# Design review: a minibinder for a DUF2116 family Zn-ribbon protein

Target, a DUF2116 family Zn-ribbon domain-containing protein from Bacteroidota, or possibly one domain of it: MEPATTRPCLACGKPVKGRIDKKFCDDYCRNVYNNQTKLDESTLVRQIINTLKKNRRILADFLGDKGITKVAKTKLLQAGFQFSYHTHQYVNQKGDIYFFCFEYGYLPLESDWYLLVKRKEEKKEQ

Starting design, a helical minibinder of 71 residues: MSESERKRILDEIRDFFEVLYGSSASRLMRRAEKLSDEELEEFYRFMRRAEDNGASYADFEKLLEKLKRSQ

In silico complex, binder last:
Amino acid sequence: MEPATTRPCLACGKPVKGRIDKKFCDDYCRNVYNNQTKLDESTLVRQIINTLKKNRRILADFLGDKGITKVAKTKLLQAGFQFSYHTHQYVNQKGDIYFFCFEYGYLPLESDWYLLVKRKEEKKEQ
Amino acid sequence: MSESERKRILDEIRDFFEVLYGSSASRLMRRAEKLSDEELEEFYRFMRRAEDNGASYADFEKLLEKLKRSQ
């Protein structure tokens, strides 16, 4: 009498019976697993996303409960803020450029200060 | 205040609304344009204090309620 062995399918987790090297229930599960492994994110993309998320967290921390505040450039630098990493820009009528990390923005001011803003979510109250 | 000073203040207020409120800015500006010179100066002083010292959204909501009532 040969011992029965089972192992979890790499795609769905259900028991797989048969040879020790069988990894999937069927061709469908194998295809799902192989397709998912081909979607690996590049190291550069992951690093950029993490930098943007860190910048967003730094801006949120300085703002706290406020929608607007002023902060010295040196304090942003000490927190590890990276000024060249932002998701988009907003240019006002005067040509001032606000750099945004998601919903949080920063605008250069005189004497190495920055104006920090949080854009209010618009569609919540119609 | 002079007409040119009033226009400059309204342009600064528009920039403030646009950066903070996006698509709602034009609605808010129509109300701001109806303010008296005294009311407009009061809002401008609030805006300057908020830029220098910070302000919460509760503070903005109180001011926005005042703007709604000025029509």

The target site is built on strands carrying the hydrophobic I68, Y90, Y98, F100, L115 and V117. Around them lie lysines such as K70, K94 and K120, and a loop running from R119 to E122. The binder meets this surface with helix 1, helix 3, helix 4 and the loops after helices 1 and 3.

All structures and binding outcomes here are computed, not measured. Each step swaps binder residues in the best design so far and is compared with that design.

## Helix 4 and helix 1

Step 1 is F60L. In helix 4, F60 rests against target I68. The predicted change in binding is a decrease. Leucine only grazes target G67, and binder V19 gains contact with target V117 while losing F100. The smaller side chain probably cannot reach I68 as the ring does.

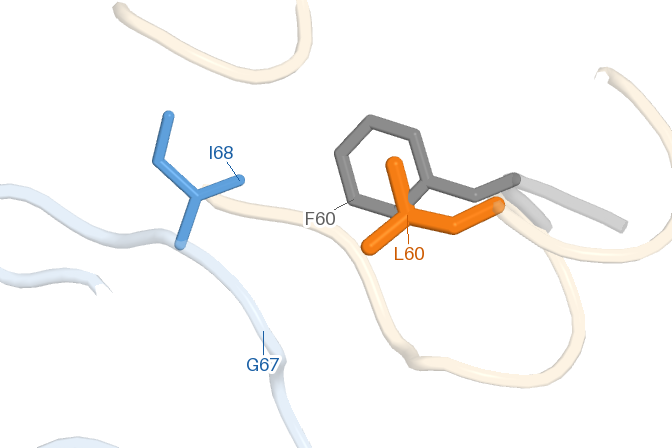
F60L beside target G67 and I68, with the old side chain gray, the new one orange and target residues blue. Throughout, dashed lines are the polar contacts of just the one model drawn; the discussion ignores those that don't recur across predictions.

Step 2 is F17L, at a helix 1 position with no steady target contact. The variant is predicted to bind better and becomes the best design so far. Leucine makes no steady contact either, and binder E18 and Y57 lose some contact with target R119 and K118, respectively. The contacts do not explain the gain, which may arise from packing within the binder.

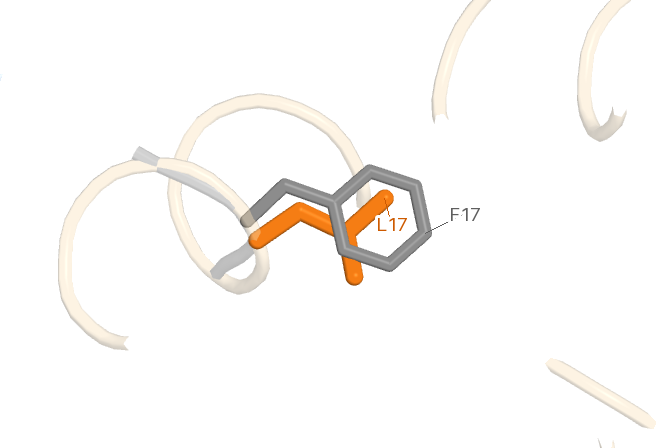
F17L, with no target residue close enough to be drawn.

Step 3 is E18Y, replacing a helix 1 glutamate that hydrogen-bonds to target Y90. By prediction, this variant probably binds worse. Tyrosine only brushes target Y90 and R119, though binder E61 regains a salt bridge to target K120 that the starting design had. A bulky, neutral ring seems a poor substitute for an acid near this basic loop.

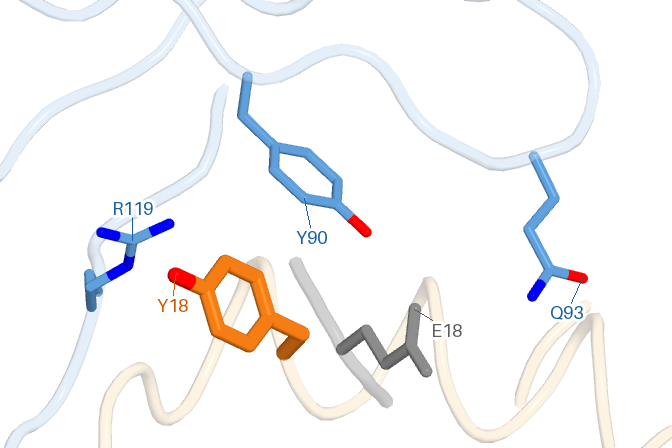
E18Y with target Y90, Q93 and R119.

Step 4 is L20F/G22A. Near the end of helix 1, L20 packs against target V117 and forms a backbone-to-backbone hydrogen bond with K120. G22, in the following loop, lightly touches target R119. The computed result is a large decrease in binding. F20 keeps the leucine's contacts and adds target I68, while A22 settles against R119. The extra contact may come with crowding or loop strain, and either swap could be responsible.

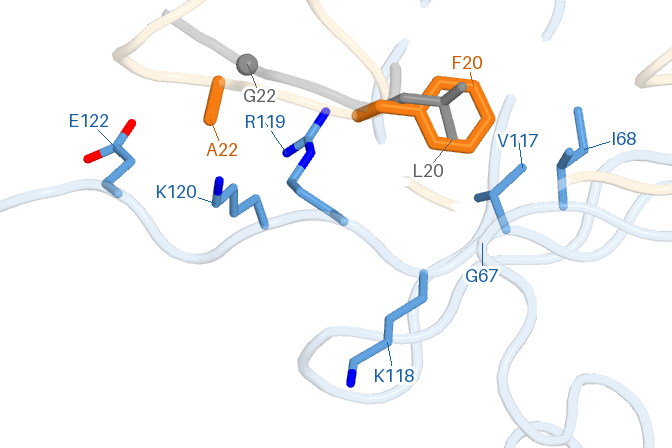
L20F/G22A with target I68, V117, R119 and K120.

## Across the binding face

Step 5 is F16I/D52E/Y57H/E61A. F16 in helix 1 contacts target I68, and D52 in helix 3 forms a salt bridge with target K70. In helix 4, Y57 lies against target G67 and K120 and hydrogen-bonds to the backbone of K118 and K120, while E61 has no steady contact. The variant is predicted to bind better, and all four swaps are carried forward.

I16 keeps the I68 contact. H57 keeps the tyrosine's contacts except the hydrogen bond to K120, and A61 stays clear of the target. The longer E52 both pairs with K70 and packs against it, which may help, but no swap can be credited alone.

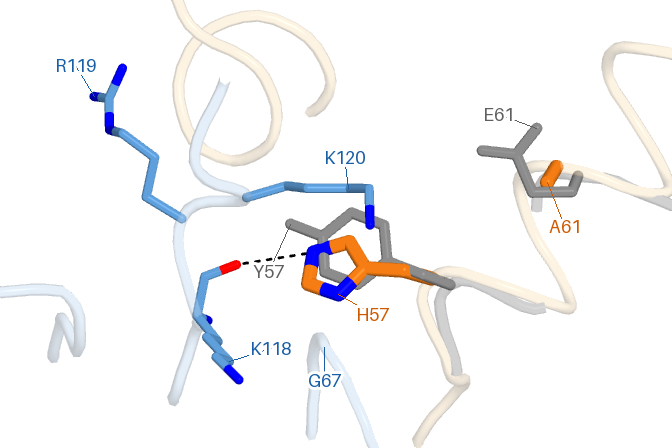
The Y57H/E61A swaps with target G67, K118, R119 and K120.

Step 6 is L20F/A55L. L20 engages target V117 and K120, and A55, in the loop after helix 3, hydrogen-bonds through its backbone to that of target G67 and I68. In the prediction, this variant probably binds far worse. No reliable bound arrangement emerges, so there are no new contacts to read. Added bulk beside these backbone pairings may keep the chains from meeting closely.

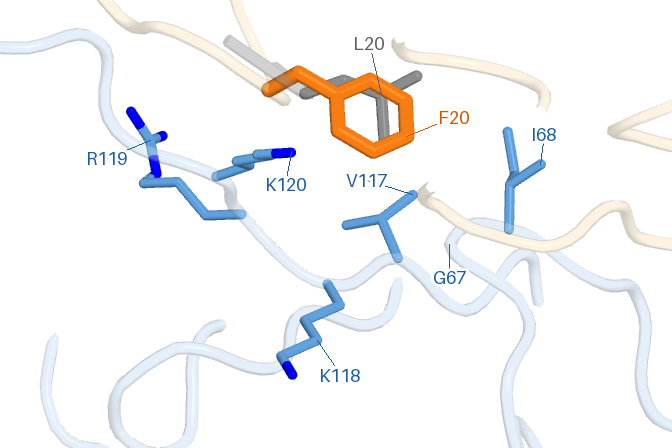
The L20F swap with target I68, V117 and K120.

Step 7 is V19A/Y21F/E51D/F60S. In helix 1, V19 nestles among target Y90, Y98, F100 and V117, with a backbone hydrogen bond to R119, and Y21 leans on target K120. E51 in helix 3 lies against target L115, and F60 against I68. Predicted binding falls sharply, and again the binder cannot be placed with confidence. Shrinking V19 and F60 together plausibly strips out much of the hydrophobic contact, although the four effects cannot be separated.

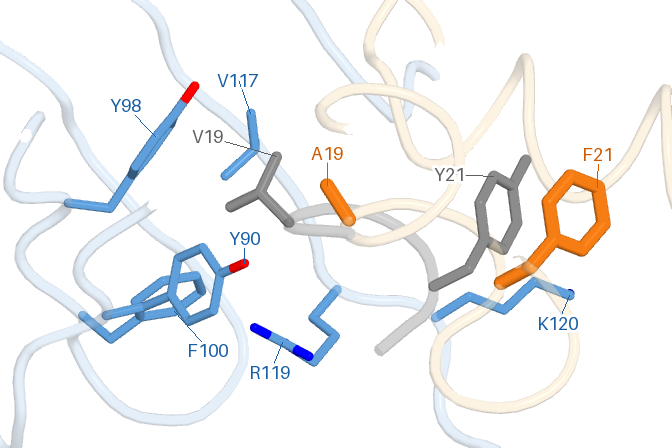
V19A/Y21F, laid onto the earlier design's pose, with target Y90, Y98, F100, V117 and K120.

Step 8 is D15G. This helix 1 aspartate sits against target N92 and forms a salt bridge with K94. The variant is predicted to bind worse. Glycine keeps only a faint touch on N92, while binder E18 gains packing against target Y90 and Q93. The lost charge pair is a likely cost, and glycine may also loosen the helix.

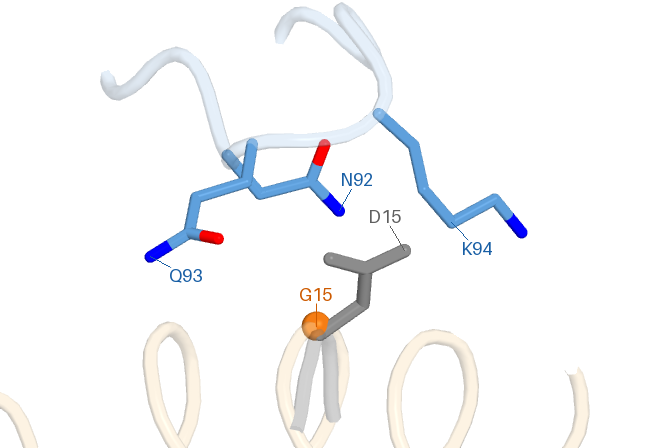
D15G with target N92, Q93 and K94.

Step 9 is I16L/L20I/E51M/A55E. I16 contacts target I68, L20 engages V117 and K120, E51 touches L115, and A55 pairs with the backbone of G67 and I68. The modelled variant probably binds far worse. L16 and I20 keep their predecessors' contacts, and M51 reaches target I68 as well as L115. E55, however, loses the backbone pairing and only skims target K66, and binder V19 slips off target V117. These losses could account for the drop without showing which swap causes it.

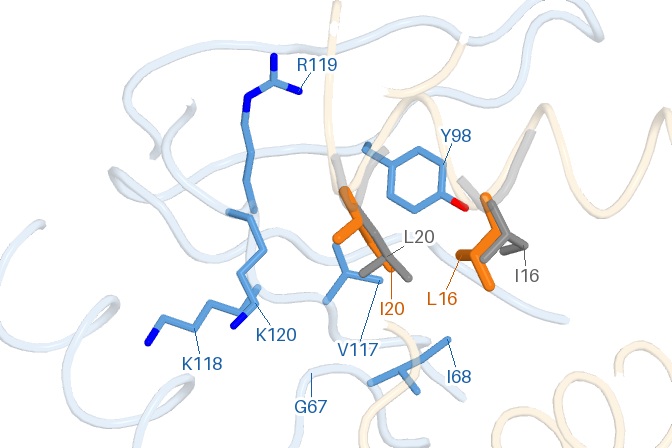
The I16L/L20I swaps with target I68, Y98, V117 and K120.

Step 10 is E12D/I16V/L20F/G22V. E12 in helix 1 has no steady contact, I16 meets target I68, L20 engages V117 and K120, and G22 grazes R119. The computed change in binding is a large decrease. D12 gains a salt bridge to target K94, but V16 falls short of I68. F20 adds contact with target G67 and I68, and V22 skirts R119 to E121. Every variant containing L20F has fared poorly, which suggests limited room there, though it always comes with other swaps.

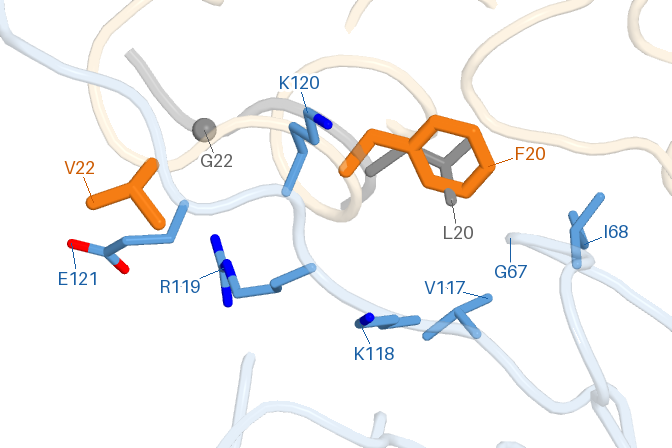
The L20F/G22V swaps with target I68, V117, R119, K120 and E121.

## Helix 3 and the loops

Step 11 is E52Y. E52 lies along target K70 and forms a salt bridge with it. The variant is predicted to bind far worse. Tyrosine still packs against K70 but cannot supply the opposite charge, and binder H57 loses contact with target G67. This lone swap suggests that the charge matters more than the packing.

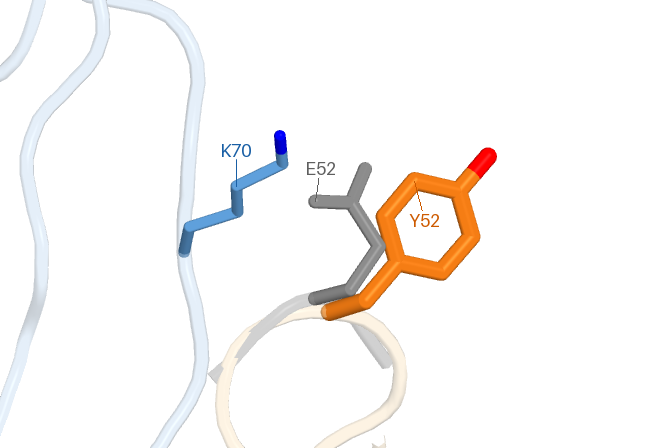
E52Y beside target K70.

Step 12 is G22Q/A55H. G22 lightly touches target R119, and A55 pairs with the backbone of target G67 and I68. By prediction, the variant probably binds far worse. H55 keeps that pairing, while Q22 hydrogen-bonds to the target backbone at K120 and contacts E122. The contacts do not explain the loss, but both loops may need small residues to hold their shape.

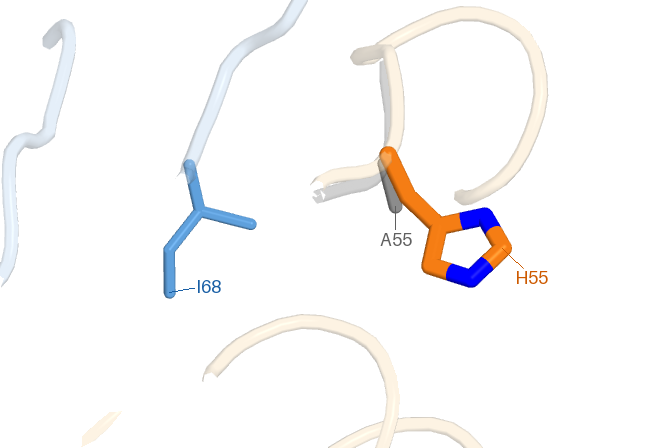
The A55H swap beside target I68.

Step 13 is Y21F/A61E. Y21 leans on target K120, and A61 has no steady contact. The predicted change in binding is an increase, and both swaps are kept. F21 only brushes target K120 and E121, while the restored E61 forms a salt bridge with K120. That charge pair is a plausible source of the gain, though neither swap is tested alone.

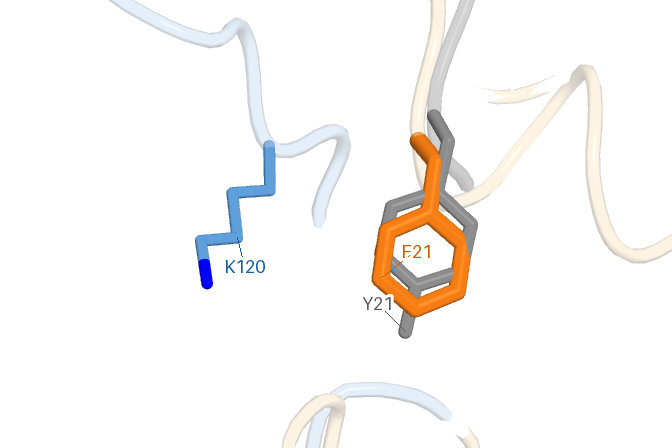
The Y21F swap beside target K120.

## Around the target's strands

Step 14 is E18D, shortening the acid that hydrogen-bonds to target Y90. The variant is predicted to bind about as well, so E18 stays. D18 gives up that bond and has a backbone hydrogen bond with target R119 instead. Read alongside E18Y, this suggests that a modestly sized acid matters more than the particular bond to Y90.

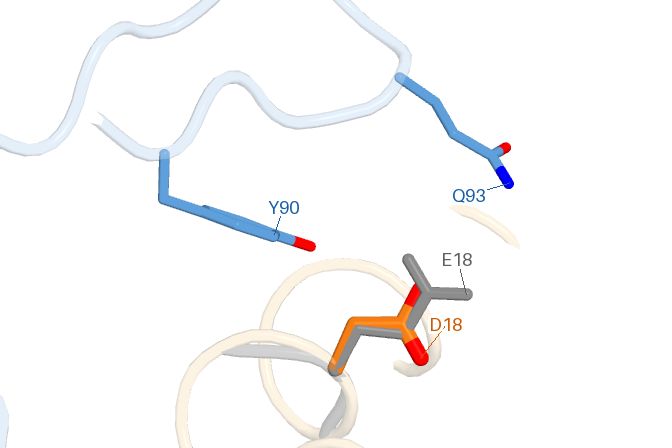
E18D with target Y90 and Q93.

Step 15 is A50L/E52F. In helix 3, A50 just reaches target I68 and T69, and E52 pairs with K70. The modelled variant probably binds far worse. L50 packs against I68, but F52 has no steady target contact. As with E52Y, the lost salt bridge is a likely cause, and the effect of A50L alone is unknown.

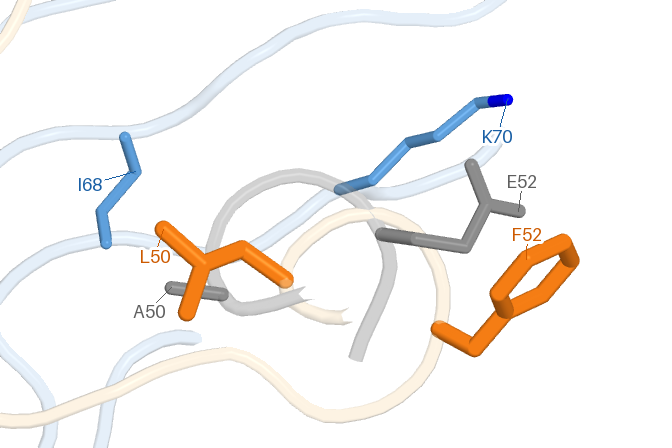
A50L/E52F with target I68 and K70.

Step 16 is V19Y. V19 sits among target Y90, Y98, F100 and V117. The computed result is a large decrease in binding. Tyrosine keeps Y98, F100 and V117, loses Y90, and hydrogen-bonds to the target backbone at Y106. New contacts also appear at binder D15, L20 and N53, which suggests that the ring is too large for this hollow and shifts the binder.

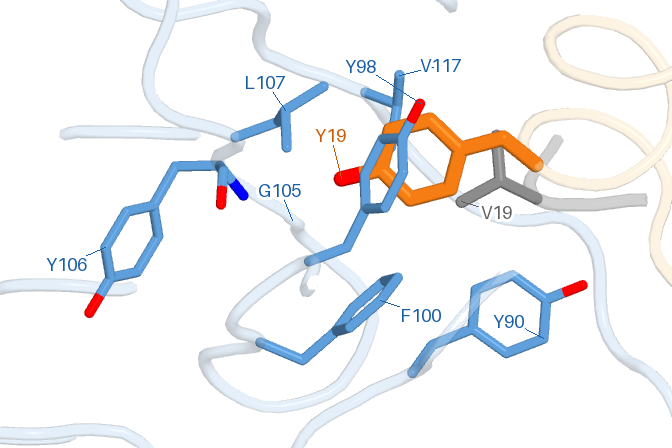
V19Y with target Y90, Y98, F100, Y106 and V117.

Step 17 is V19Y/G22Q. V19 occupies the same hollow, and G22 skims target R119 to E121. The variant is predicted to bind far worse. Y19 again loses target Y90 and bonds to the Y106 backbone, now touching G105 too. Q22 lies against target R119 and hydrogen-bonds to the K120 backbone. V19Y alone is already costly, and these added contacts do not appear to make up for it.

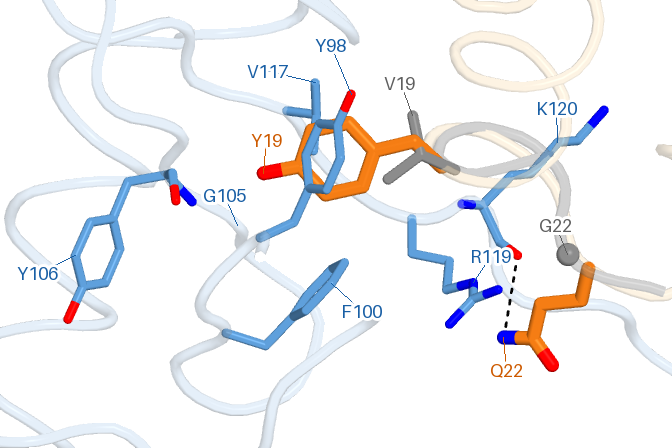
V19Y/G22Q with target Y98, F100, Y106, R119 and K120.

## The resulting interface

The best design overall comes from step 13 and differs from the start by F16I/F17L/Y21F/D52E/Y57H. It is predicted to bind far better than the starting design, with a confidently modelled interface.

Final design: MSESERKRILDEIRDILEVLFGSSASRLMRRAEKLSDEELEEFYRFMRRAEENGASHADFEKLLEKLKRSQ

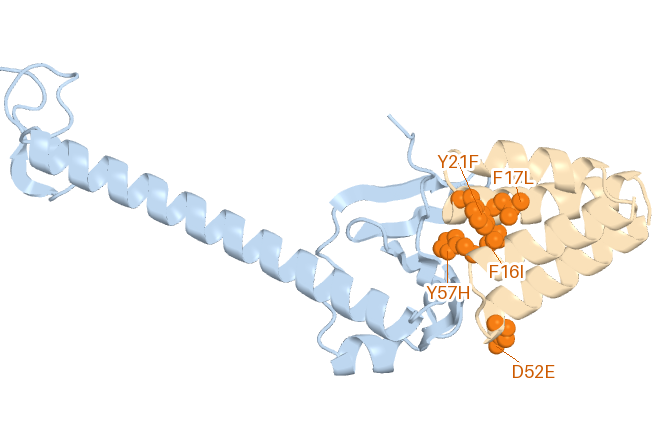
The final complex, with the target pale blue, the binder pale orange and the side chains that differ from the start as orange spheres.

## What the predictions favor

The predictions favor closely fitted hydrophobic side chains over the target's strands. Binder V19 fills the hollow formed by target Y90, Y98, F100 and V117, with L20 beside it on V117. Binder I16 and F60 cover target I68, and E51 rests on L115. Position 19 appears to need a compact side chain, and position 60 does better with phenylalanine than leucine. Away from the target, leucine is preferred to phenylalanine at binder position 17.

At the rim, the predictions favor acids facing the target's lysines. The clearest case is binder E52 with target K70, with weaker evidence for E61 with K120. Binder D15 near target N92 and K94 is worth keeping, and position 18 accepts either acid.

The best design also keeps hydrogen bonds to the target backbone, from binder L20 to K120, A55 to G67 and I68, and H57 to K118. Every variant that changes binder L20, G22 or A55 is predicted to bind far worse, although none isolates those swaps. The predictions argue for caution there, and against tyrosine at 18 or 19, aromatics at 52 and glycine at 15. On this surface, added contacts often accompany weaker predicted binding, so fit and charge are the better guides.